Reading an Antibody Interface on the MlrC C-Terminal Domain, Edit by Edit

The target is the C-terminal domain-containing protein MlrC, a microcystin LR degradation protein from Chlorogloea sp. CCALA 695.

Target sequence: MTVEIVSLSNKLTTGGTAVCKGILEFSNYSKDGETKTSLSYEGYGAAAVSLMNAGVYSNGIAIGYVDIVDRTPVFKINSFIHTGLPIVVAEEEFVMTTLG

Starting antibody Fv, VH and VL: VH: EVQLEESGPELVRPGTSVKISCKASGYRFKYYNIGWVKQRPGHGFEWIGDIVPIWGTVTNNEKFRGKAILTADTSSSTAYMQLSSLTSEDSAVYFCARSYYPNLELDYWGQGTSVTVSS VL: DIVLTQAAFSNPVTLGASASISCRSSKSVLNKYGELVLYWYLQKPGQSPQLLIYQVSFRFSGAPDRFSGSGSGTDFTLRISRVEAEDVGVYYCAQDLYKTLTFGGGTKLEIK

Predicted structure:
């Protein structure tokens, strides 16, 4: 699924596994034109590291599945492939300052 | 810079309603939670609830069900809390604050809005 | 409901000494994803609260290095090394385990 990461928080488990959560956005196309859909996401381990390295506002390919958590659809990201570059200086500073 | 600016102090009569605004700037408002917290001297902080602006979904503390109505206007980057049927127990400072969806920990706080309910 | 218990006052400390503030939770604050969801806030006199520590031990952006958090299970500690005058205020622990945010009663840091 080709997506934009529109919000990103990261945390650690007690075992030291990286966790990223937030909102992703993707486009659906129909005869009526383009619509944007927002979906909750989670990524763990290598997927979370890939998301952290790509940063918020990045575009990429999310591979995973949808699960229902507390009556909410969540895209469980198994793999994230960054397809665009963020604004390098602003993105790195943003990730370092907004993590906290 | 992330900033949350709340509306000014309110002096109101019992039985009336008040609506507090929280205007956000410096980030993409619709993709982050806005939480609301009540502070009274001697009572610490009480979480009222939160709203996710892009979906309009609200989670309320049960203590505030029917008391507080949370809304958001993404076009103006502003969240609102309406308090109804005011009593002296509602006299407090009310904060809005941001969190990362789906988390509730509050990272950036407004300056607080003082509400005084008096006859 | 999870109750967070704090003493209302810390032991008074001299400037430059260390202070410790305790928080006890009525239940574990470990969620089903393996994350510890315990936080520390400081409210200085006349100011809004500020986030200092998230996930028990990680400093939020801008928090001074002399703040550190530790703990496990239900017992958590905020330590302040080399206390400064600007550290005066009320310290709150907080948690959001069951999609409800609750706060401890707050501990006032006193300097003798």
């Amino acid at each position: 699924m080709t997506v934009e990461i529109v919000s990103l928080s990261n945390k650690l488990t007690t075992g030291g596994t990286a966790v990223c959560k937030g909102i992703l956005e993707f486009s659906n196309y129909s005869k009526d034109g383009e619509t944007k859909t927002s979906l909750s996401y989670e990524g763990y381990g290598a997927a979370a590291v890939s998301l952290m390295n790509a940063g918020v506002y990045s575009n990429g390919i999310a591979i995973g599945y949808v699960d229902i958590v507390d009556r909410t659809p969540v895209f469980k990201i198994n793999s994230f492939i960054h397809t665009g570059l963020p604004i390098v200086v602003a993105e790195e500073e943003f990730v370092m300052t907004t993590l906290g | 810079e992330v900033q949350l600016e709340e509306s000014g102090p309110e002096l109101v009569r019992p039985g009336t309603s008040v609506k507090i605004s929280c205007k956000a700037s410096g980030y993409r408002f619709k993709y982050y939670n806005i939480g609301w917290v009540k502070q009274r001297p001697g009572h610490g902080f009480e979480w009222i609830g939160d709203i996710v602006p892009i979906w309009g979904t609200v989670t309320n503390n049960e203590k505030f069900r029917g008391k507080a109505i949370l809304t958001a206007d993404t076009s103006s980057s502003t969240a609102y809390m309406q308090l109804s049927s005011l009593t002296s127990e509602d006299s407090a400072v009310y904060f809005c604050a941001r969190s990362y969806y789906p988390n509730l920990e509050l990272d950036y706080w407004g300056q607080g809005t003082s509400v005084t309910v008096s006859s | 409901d999870i109750v967070l218990t704090q003493a209302a006052f810390s032991n008074p400390v001299t400037l430059g000494a260390s202070a410790s503030i305790s928080c006890r939770s009525s239940k574990s604050v470990l969620n089903k994803y393996g994350e510890l969801v315990l936080y520390w806030y400081l409210q200085k006199p006349g100011q809004s609260p500020q986030l200092l520590i998230y996930q028990v031990s990680f400093r939020f952006s801008g928090a001074p290095d002399r703040f550190s958090g530790s703990g496990s299970g239900t017992d958590f500690t905020l330590r302040i090394s080399r206390v400064e005058a600007e550290d005066v205020g009320v310290y709150y622990c907080a948690q959001d385990l069951y999609k409800t945010l609750t706060f401890g009663g707050g501990t006032k840091l006193e300097i003798k």

Everything said here about structure or binding comes from computer prediction, not from measurement. Residues are numbered sequentially along each chain.

What happens if VH R28M and VL Y39S are made together? R28, in CDR-H1, forms a salt bridge with target E4, hydrogen-bonds to the backbone of V6 and packs against V6 and Y57. Y39, in CDR-L1, hydrogen-bonds to target K11. The pair is strongly disfavored by the calculation, and the starting design remains the current lead. The model finds no dependable placement for either new side chain. A likely factor is that methionine has no charge to offer E4.

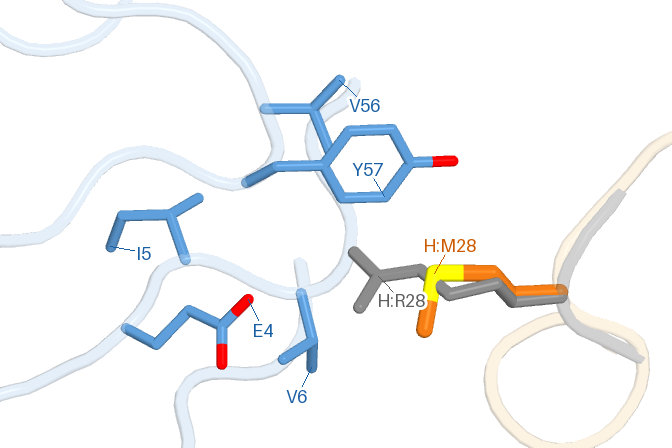
Close-up of VH R28M laid onto the earlier design's pose, with the old side chain gray, the new one orange and target residues including E4, V6 and Y57 blue. Here and below, any dashes link polar atoms that lie close in one sampled model; only those that persist from model to model count as bonds in the text.

Could an aromatic residue serve at the same VH position? This round pairs R28Y with VL F58I, in CDR-L2, where F58 packs on target L12. The two edits are predicted to diminish binding greatly, so the current lead is unchanged. Again the new contacts can't be read with any confidence. Tyrosine, like methionine, lacks the positive charge that faces E4, which may matter here too, though F58I could share the blame.

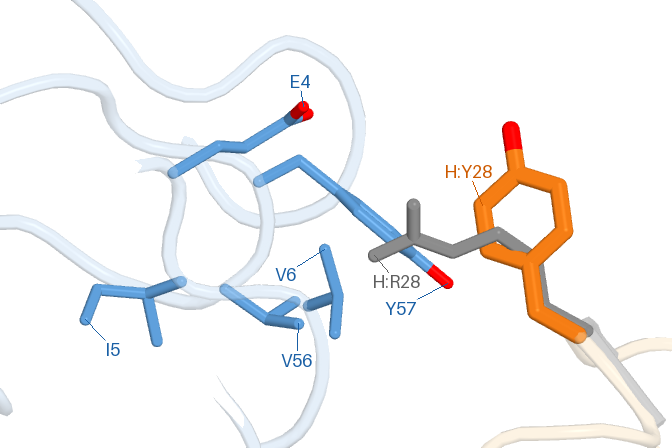
Close-up of VH R28Y near target residues E4, V6 and Y57.

How do two CDR-H3 edits, Y101T and E105K, fare together? Y101 packs on target G22, I23 and S40, while E105 makes a salt bridge with K11. The modelled interaction gets much weaker, and neither edit is kept. No reliable pose emerges for the new residues. One plausible reason is that K105 would set a positive charge near the positively charged K11.

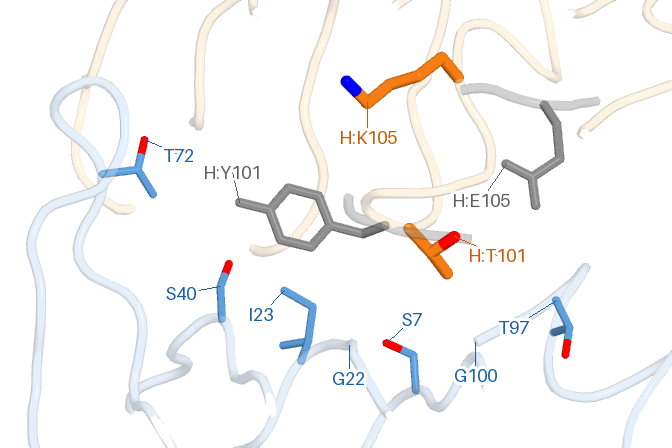
Close-up of VH Y101T and E105K near target residues G22, I23 and S40.

What if Y101 keeps its ring but loses its hydroxyl? Here VH Y101F comes with VL Q55I. Y101 has the same packing partners as before; Q55, in CDR-L2, packs on target K11 and hydrogen-bonds to the backbone of L12. The calculation disfavors the pair by a large margin, and the lead stands. The modelled positions are too uncertain to show what replaces the old contacts. Isoleucine's side chain cannot hydrogen-bond as glutamine's does, which may contribute.

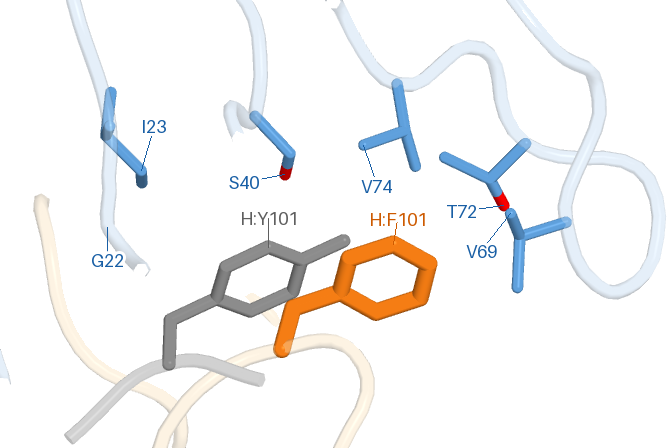
Close-up of VH Y101F near target residues G22, I23 and S40.

Does the light chain gain from more aromatic surface? The edits are VL K32F, in CDR-L1, and F60Y, in CDR-L2. K32 only grazes target V69 and D70, and F60 has no steady target contact. Predicted binding falls sharply, so both edits are dropped. The new side chains have no trustworthy placement. Losing a positive charge close to the acidic D70 is a possible cause.

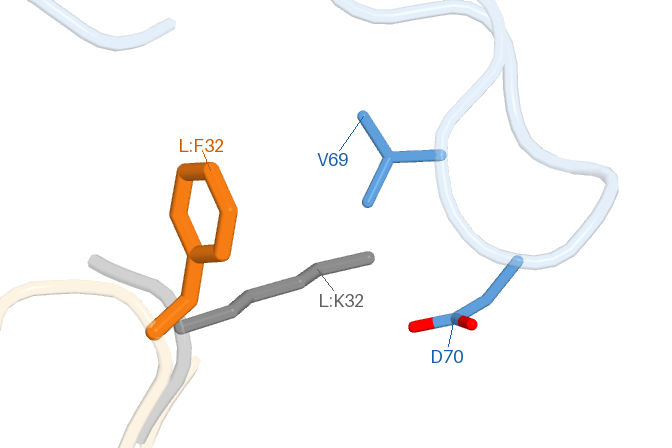
Close-up of VL K32F laid onto the earlier design's pose, near target residues V69 and D70.

Can a side chain be added where VL has only a glycine? G34D is tried with Y54H. G34, in CDR-L1, pairs backbone to backbone with target T14; Y54, a framework residue, has no steady target contact. The calculation sees essentially no change, and the lead is kept as it was. D34 retains the backbone pairing, packs on T13 and T14 and adds a hydrogen bond to T14, while H54 still touches nothing steadily. Elsewhere, VH R28 loses its packing on V6 and Y31 loses its packing on I23, which may offset the gain.

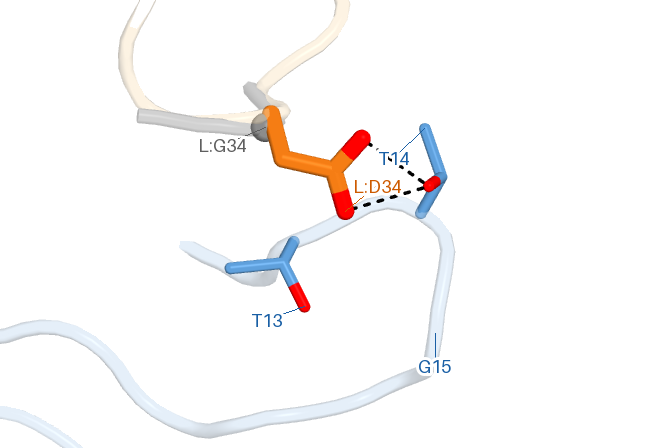
Close-up of VL G34D near target residues T13, T14 and G15.

Would a large ring help in CDR-L3? VL K99W is paired with another attempt at F60Y. K99 lightly touches target D70, and F60 still lacks a steady contact. The pair is predicted to bind far less well, leaving the lead in place. The model is not sure where either new residue goes. As with K32F, a positive charge near D70 disappears, which may be part of the explanation.

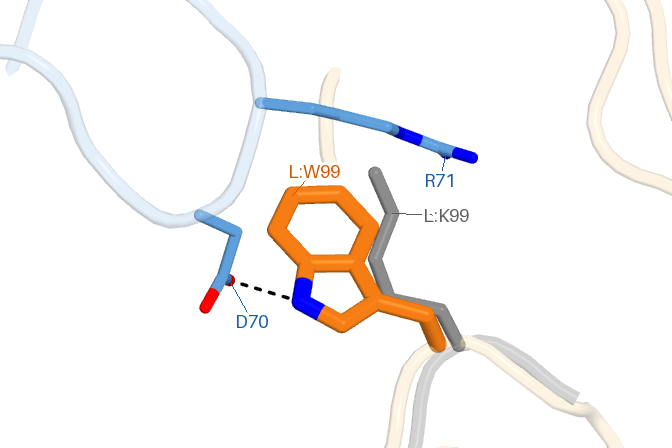
Close-up of VL K99W near target residues D70 and R71.

What if two acidic residues are replaced at once? VH E105K returns, now with VL E35Y. E105 forms a salt bridge with target K11, and E35, in CDR-L1, forms one with K21. The modelled interaction becomes much weaker, and the lead does not move. No new contacts can be assigned confidently. Both edits remove a negative charge that faces a lysine, a likely handicap.

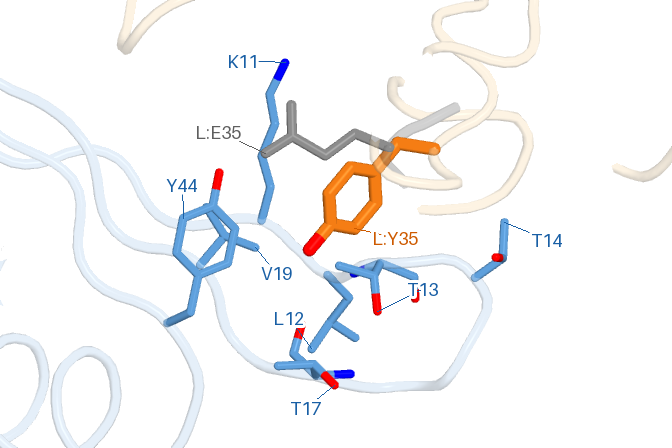
Close-up of VL E35Y laid onto the earlier design's pose, near target residues K11, T14 and Y44.

Is there space for bigger side chains at VH Y31 and VL G34? The edits are Y31W and G34Q. Y31, in CDR-H1, packs on target V6 and I23 and hydrogen-bonds to E25; G34 has its backbone pairing with T14. The calculation turns strongly against them, so neither is carried forward. The placement is left unresolved. Tryptophan's extra bulk may crowd the site, but the round can't separate the two edits.

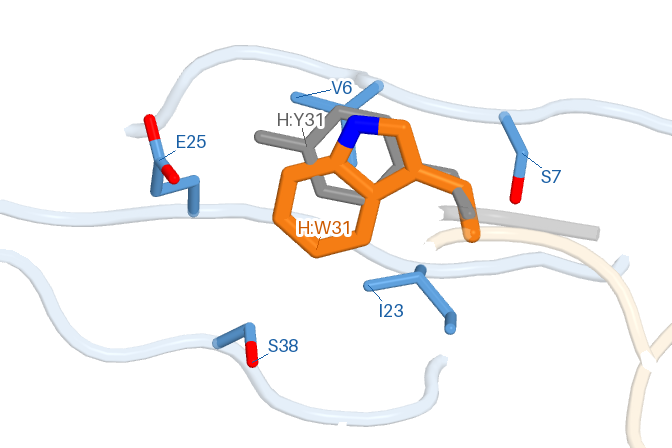
Close-up of VH Y31W near target residues V6, I23 and E25.

How does the heavy chain respond to Y32L with P102R? Y32, in CDR-H1, packs on target S7, and P102, in CDR-H3, packs on K21. Binding is predicted to drop greatly, and the lead persists. The new residues cannot be positioned reliably. Arginine would bring positive charge towards K21, which is already positive, so repulsion is a reasonable suspicion.

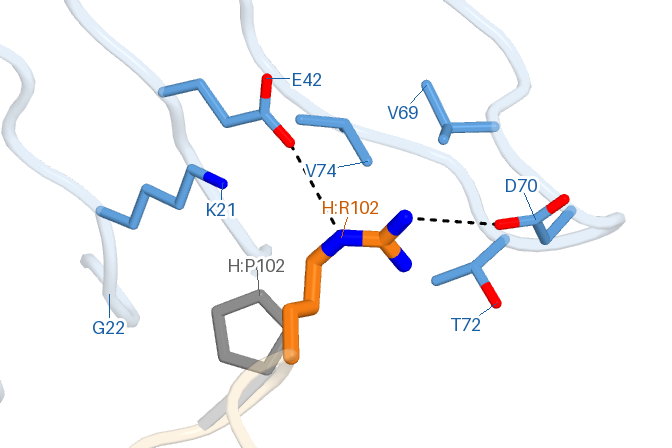
Close-up of VH P102R near target residues K21, G22 and D70.

Can CDR-H2 accept a proline? VH I54P is tested with VL S61N. I54 packs on target S38, while S61, in CDR-L2, has no steady contact. The result is heavily disfavored by the calculation, and the lead is retained. No confident arrangement is available for the new side chains. The modest contacts at these positions don't explain so large a drop.

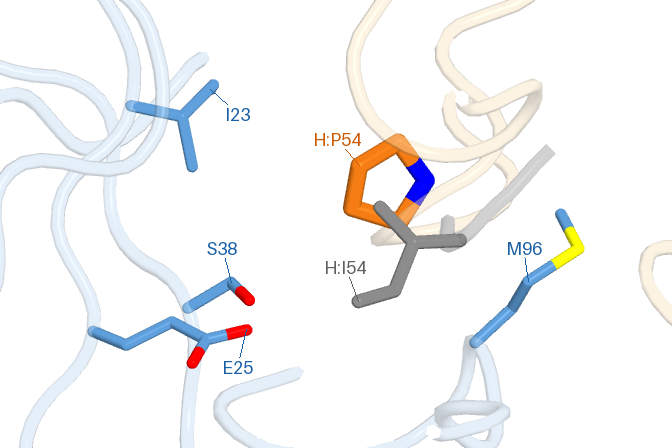
Close-up of VH I54P near target residues I23, E25 and S38.

What if G34D comes back with a different partner? This time VL G34D joins VH N103D. N103, in CDR-H3, hydrogen-bonds to target S9, and G34 pairs with T14 through its backbone. Together they are predicted to boost binding, and this double edit becomes the current lead. D103 keeps the S9 hydrogen bond and adds salt bridges with K11 and K21; D34 packs on T13 and T14 and hydrogen-bonds to T14, as before. VL Y39 loses its bond to K11. The new negative charge beside two lysines is a likely contributor, though N103D is never tested alone.

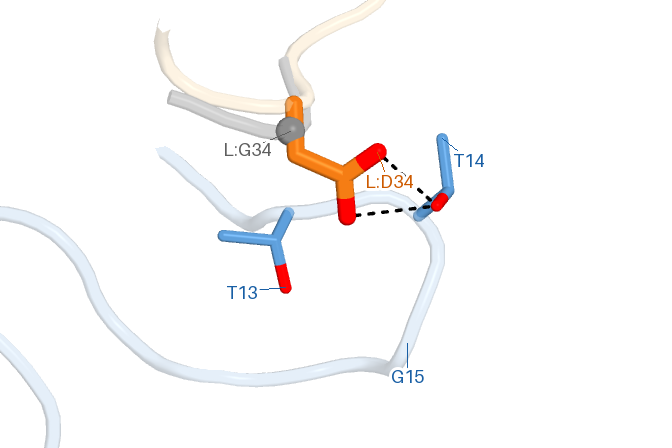
Close-up of VL G34D near target residues T13, T14 and G15.

Can two heavy-chain contacts be trimmed to valine? The edits are I54V and Y100V. In the current lead, I54 only brushes target I23 and S38, while Y100, in CDR-H3, packs on L8 and S9. The calculation favors the pair, and it is carried forward as the new lead. V54 makes the same light touches, V100 keeps S9 but not L8, and W55 gains a hydrogen bond to the backbone of S38. That bond may help, but the contacts don't show which edit matters.

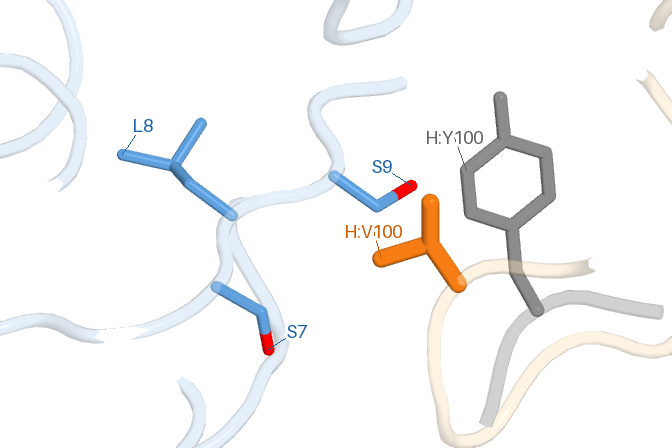
Close-up of VH Y100V near target residues S7, L8 and S9.

Does VL position 34 need its acid? D34F is combined with Y54R. D34 packs on target T13 and T14 and hydrogen-bonds to T14's side chain and backbone, beyond its own backbone pairing; Y54 now packs on K11. Predicted binding is about level, and the lead stays put. F34 keeps only the backbone pairing, while R54 hydrogen-bonds to S9 and to the backbone of N10. The salt bridge to K11 passes from VH E105 to VL E35. New polar contacts from R54 may compensate for those lost at 34.

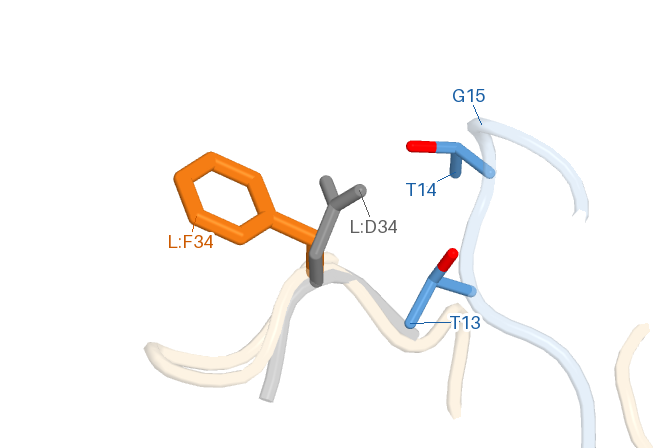
Close-up of VL D34F near target residues T13, T14 and G15.

Will a flexible side chain do the work of VH P102? P102M is made with Y27N. P102 packs on target K21; Y27, in CDR-H1, has no steady contact. The modelled interaction weakens greatly, and the edits are set aside. M102 merely grazes S40, and N27 still has no steady contact. Y31 exchanges packing on E25 for packing on I23, while VH Y32 loses S7 and VL Y54 loses K11. The loss of packing at several places probably counts against the pair.

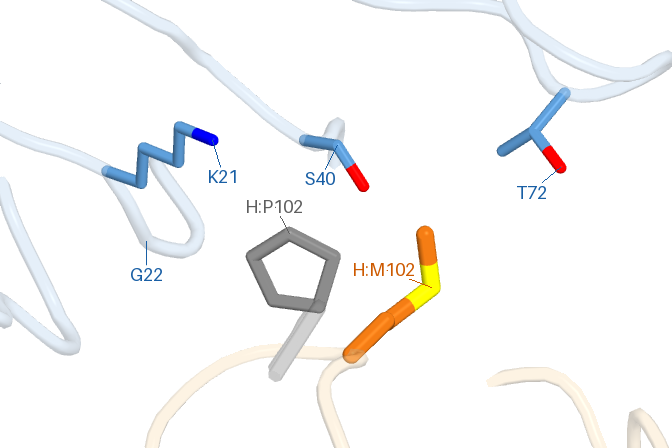
Close-up of VH P102M near target residues K21, G22 and S40.

What follows from putting a charge at VH 31 and shrinking VH 55? The edits are Y31R and W55T. Y31 packs on target V6 and E25 and hydrogen-bonds to E25. W55, in CDR-H2, packs on I23, S38, L39 and S40 and hydrogen-bonds to the backbone of S38. The pair is predicted to diminish binding by a wide margin, so the lead holds. The whole binder shifts. R31 finds a salt bridge with E92 and packs on V6, V56 and Y57, but T55 barely reaches S38, and R28 loses its salt bridge with E4. Threonine is much smaller than tryptophan, a likely reason for the lost packing.

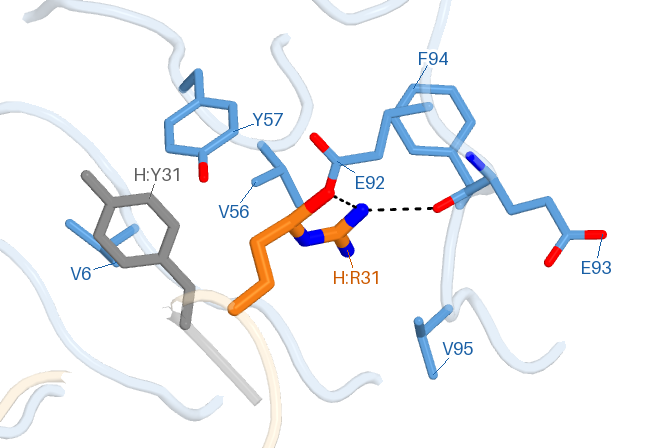
Close-up of VH Y31R, with the old binder laid onto the new pose, near target residues V6, Y57 and E92.

Is a smaller ring enough at VH 31? Y31H is tried with VL F58M. Y31 has the same contacts with V6 and E25, and F58 packs on target L12. The calculation leaves the two designs roughly even, and the lead is not replaced. H31 still packs on V6 but gives up E25, and M58 touches L12 only lightly. Neighboring VH K30 gains a salt bridge with E25, which may make up for some of this.

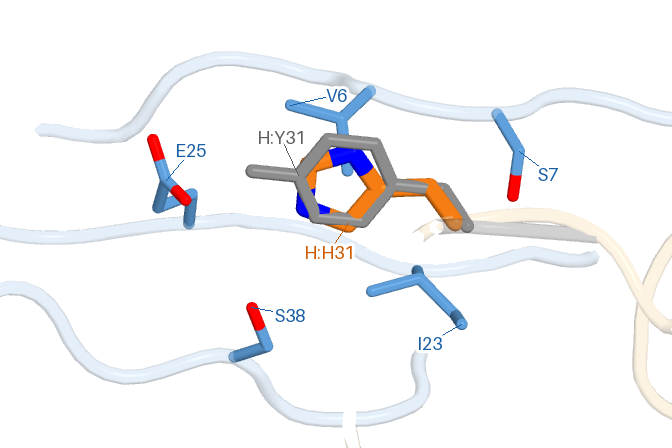
Close-up of VH Y31H near target residues V6, I23 and E25.

Can a larger residue at VH 54 and a greasy one at VL 34 work together? The edits are V54Y and D34L. V54 lightly touches target I23 and S38; D34 has its packing and hydrogen bonds at T13 and T14. Binding is predicted to suffer badly, and the lead is unchanged. Y54 does pack on S38, and L34 keeps packing on T13 and the backbone pairing with T14. But D34's side-chain hydrogen bonds go, as do W55's to the S38 backbone and D103's to S9. Leucine's nonpolar side chain cannot replace the aspartate's hydrogen bonds, a probable part of the cost.

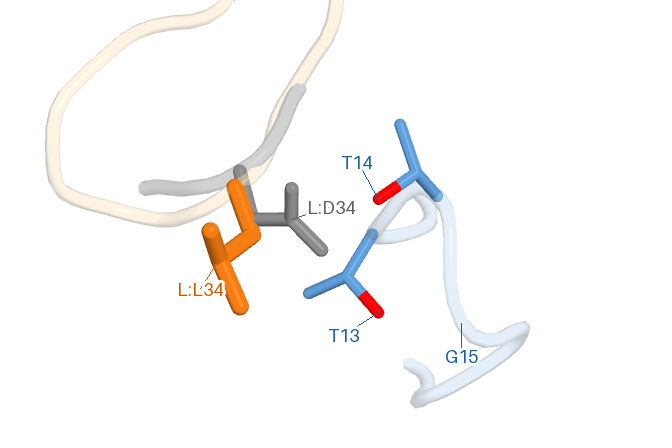
Close-up of VL D34L near target residues T13, T14 and G15.

The overall best design therefore carries VH I54V, Y100V and N103D with VL G34D, and is predicted to bind far better than the start.

Final antibody Fv, VH and VL: VH: EVQLEESGPELVRPGTSVKISCKASGYRFKYYNIGWVKQRPGHGFEWIGDIVPVWGTVTNNEKFRGKAILTADTSSSTAYMQLSSLTSEDSAVYFCARSVYPDLELDYWGQGTSVTVSS VL: DIVLTQAAFSNPVTLGASASISCRSSKSVLNKYDELVLYWYLQKPGQSPQLLIYQVSFRFSGAPDRFSGSGSGTDFTLRISRVEAEDVGVYYCAQDLYKTLTFGGGTKLEIK

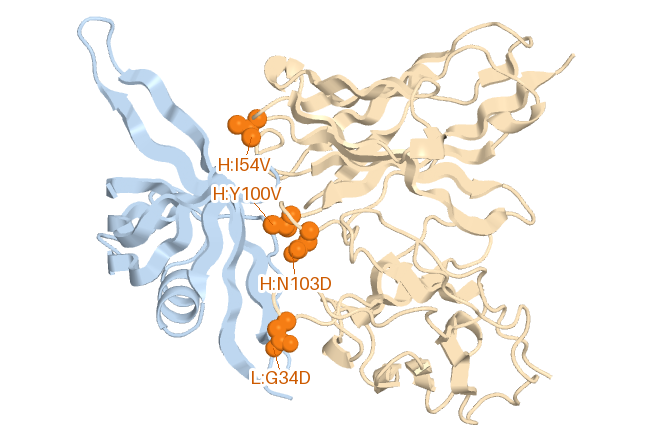
The whole final complex, with the target pale blue, the binder pale orange and the side chains that differ from the start shown as orange spheres.

What does this target want from a binder? Above all, the predictions favor matched charge. Target K11 and K21 face acids: VH D103 and E105, and VL E35. Both rounds with E105K do badly, as does the one placing arginine at VH 102, so positive charge there is best avoided. The reverse holds at target E4, which suits VH R28; both uncharged replacements fare poorly. Near D70, keeping VL K32 and K99 looks prudent.

The heavy chain also needs packing. W55 covers I23 through S40, Y101 sits on I23 and S40, and P102 rests on K21; every replacement tried at these positions sits in a strongly disfavored pair. VH 31 seems to suit a ring of moderate size: histidine roughly holds level, while tryptophan and arginine appear in poor pairs. VH 54 and 100 can be valine, whereas proline or tyrosine at 54 comes with large predicted losses.

On the light chain, Q55 offers polar contact at K11 and L12, and F58 gives L12 a greasy partner, with methionine perhaps tolerable. Position 34 pairs with T14 through its backbone. Aspartate adds contacts there, but its own value is unsettled, since phenylalanine comes out about even alongside Y54R. Because every round changes two residues, these are leanings to test one edit at a time, not settled rules.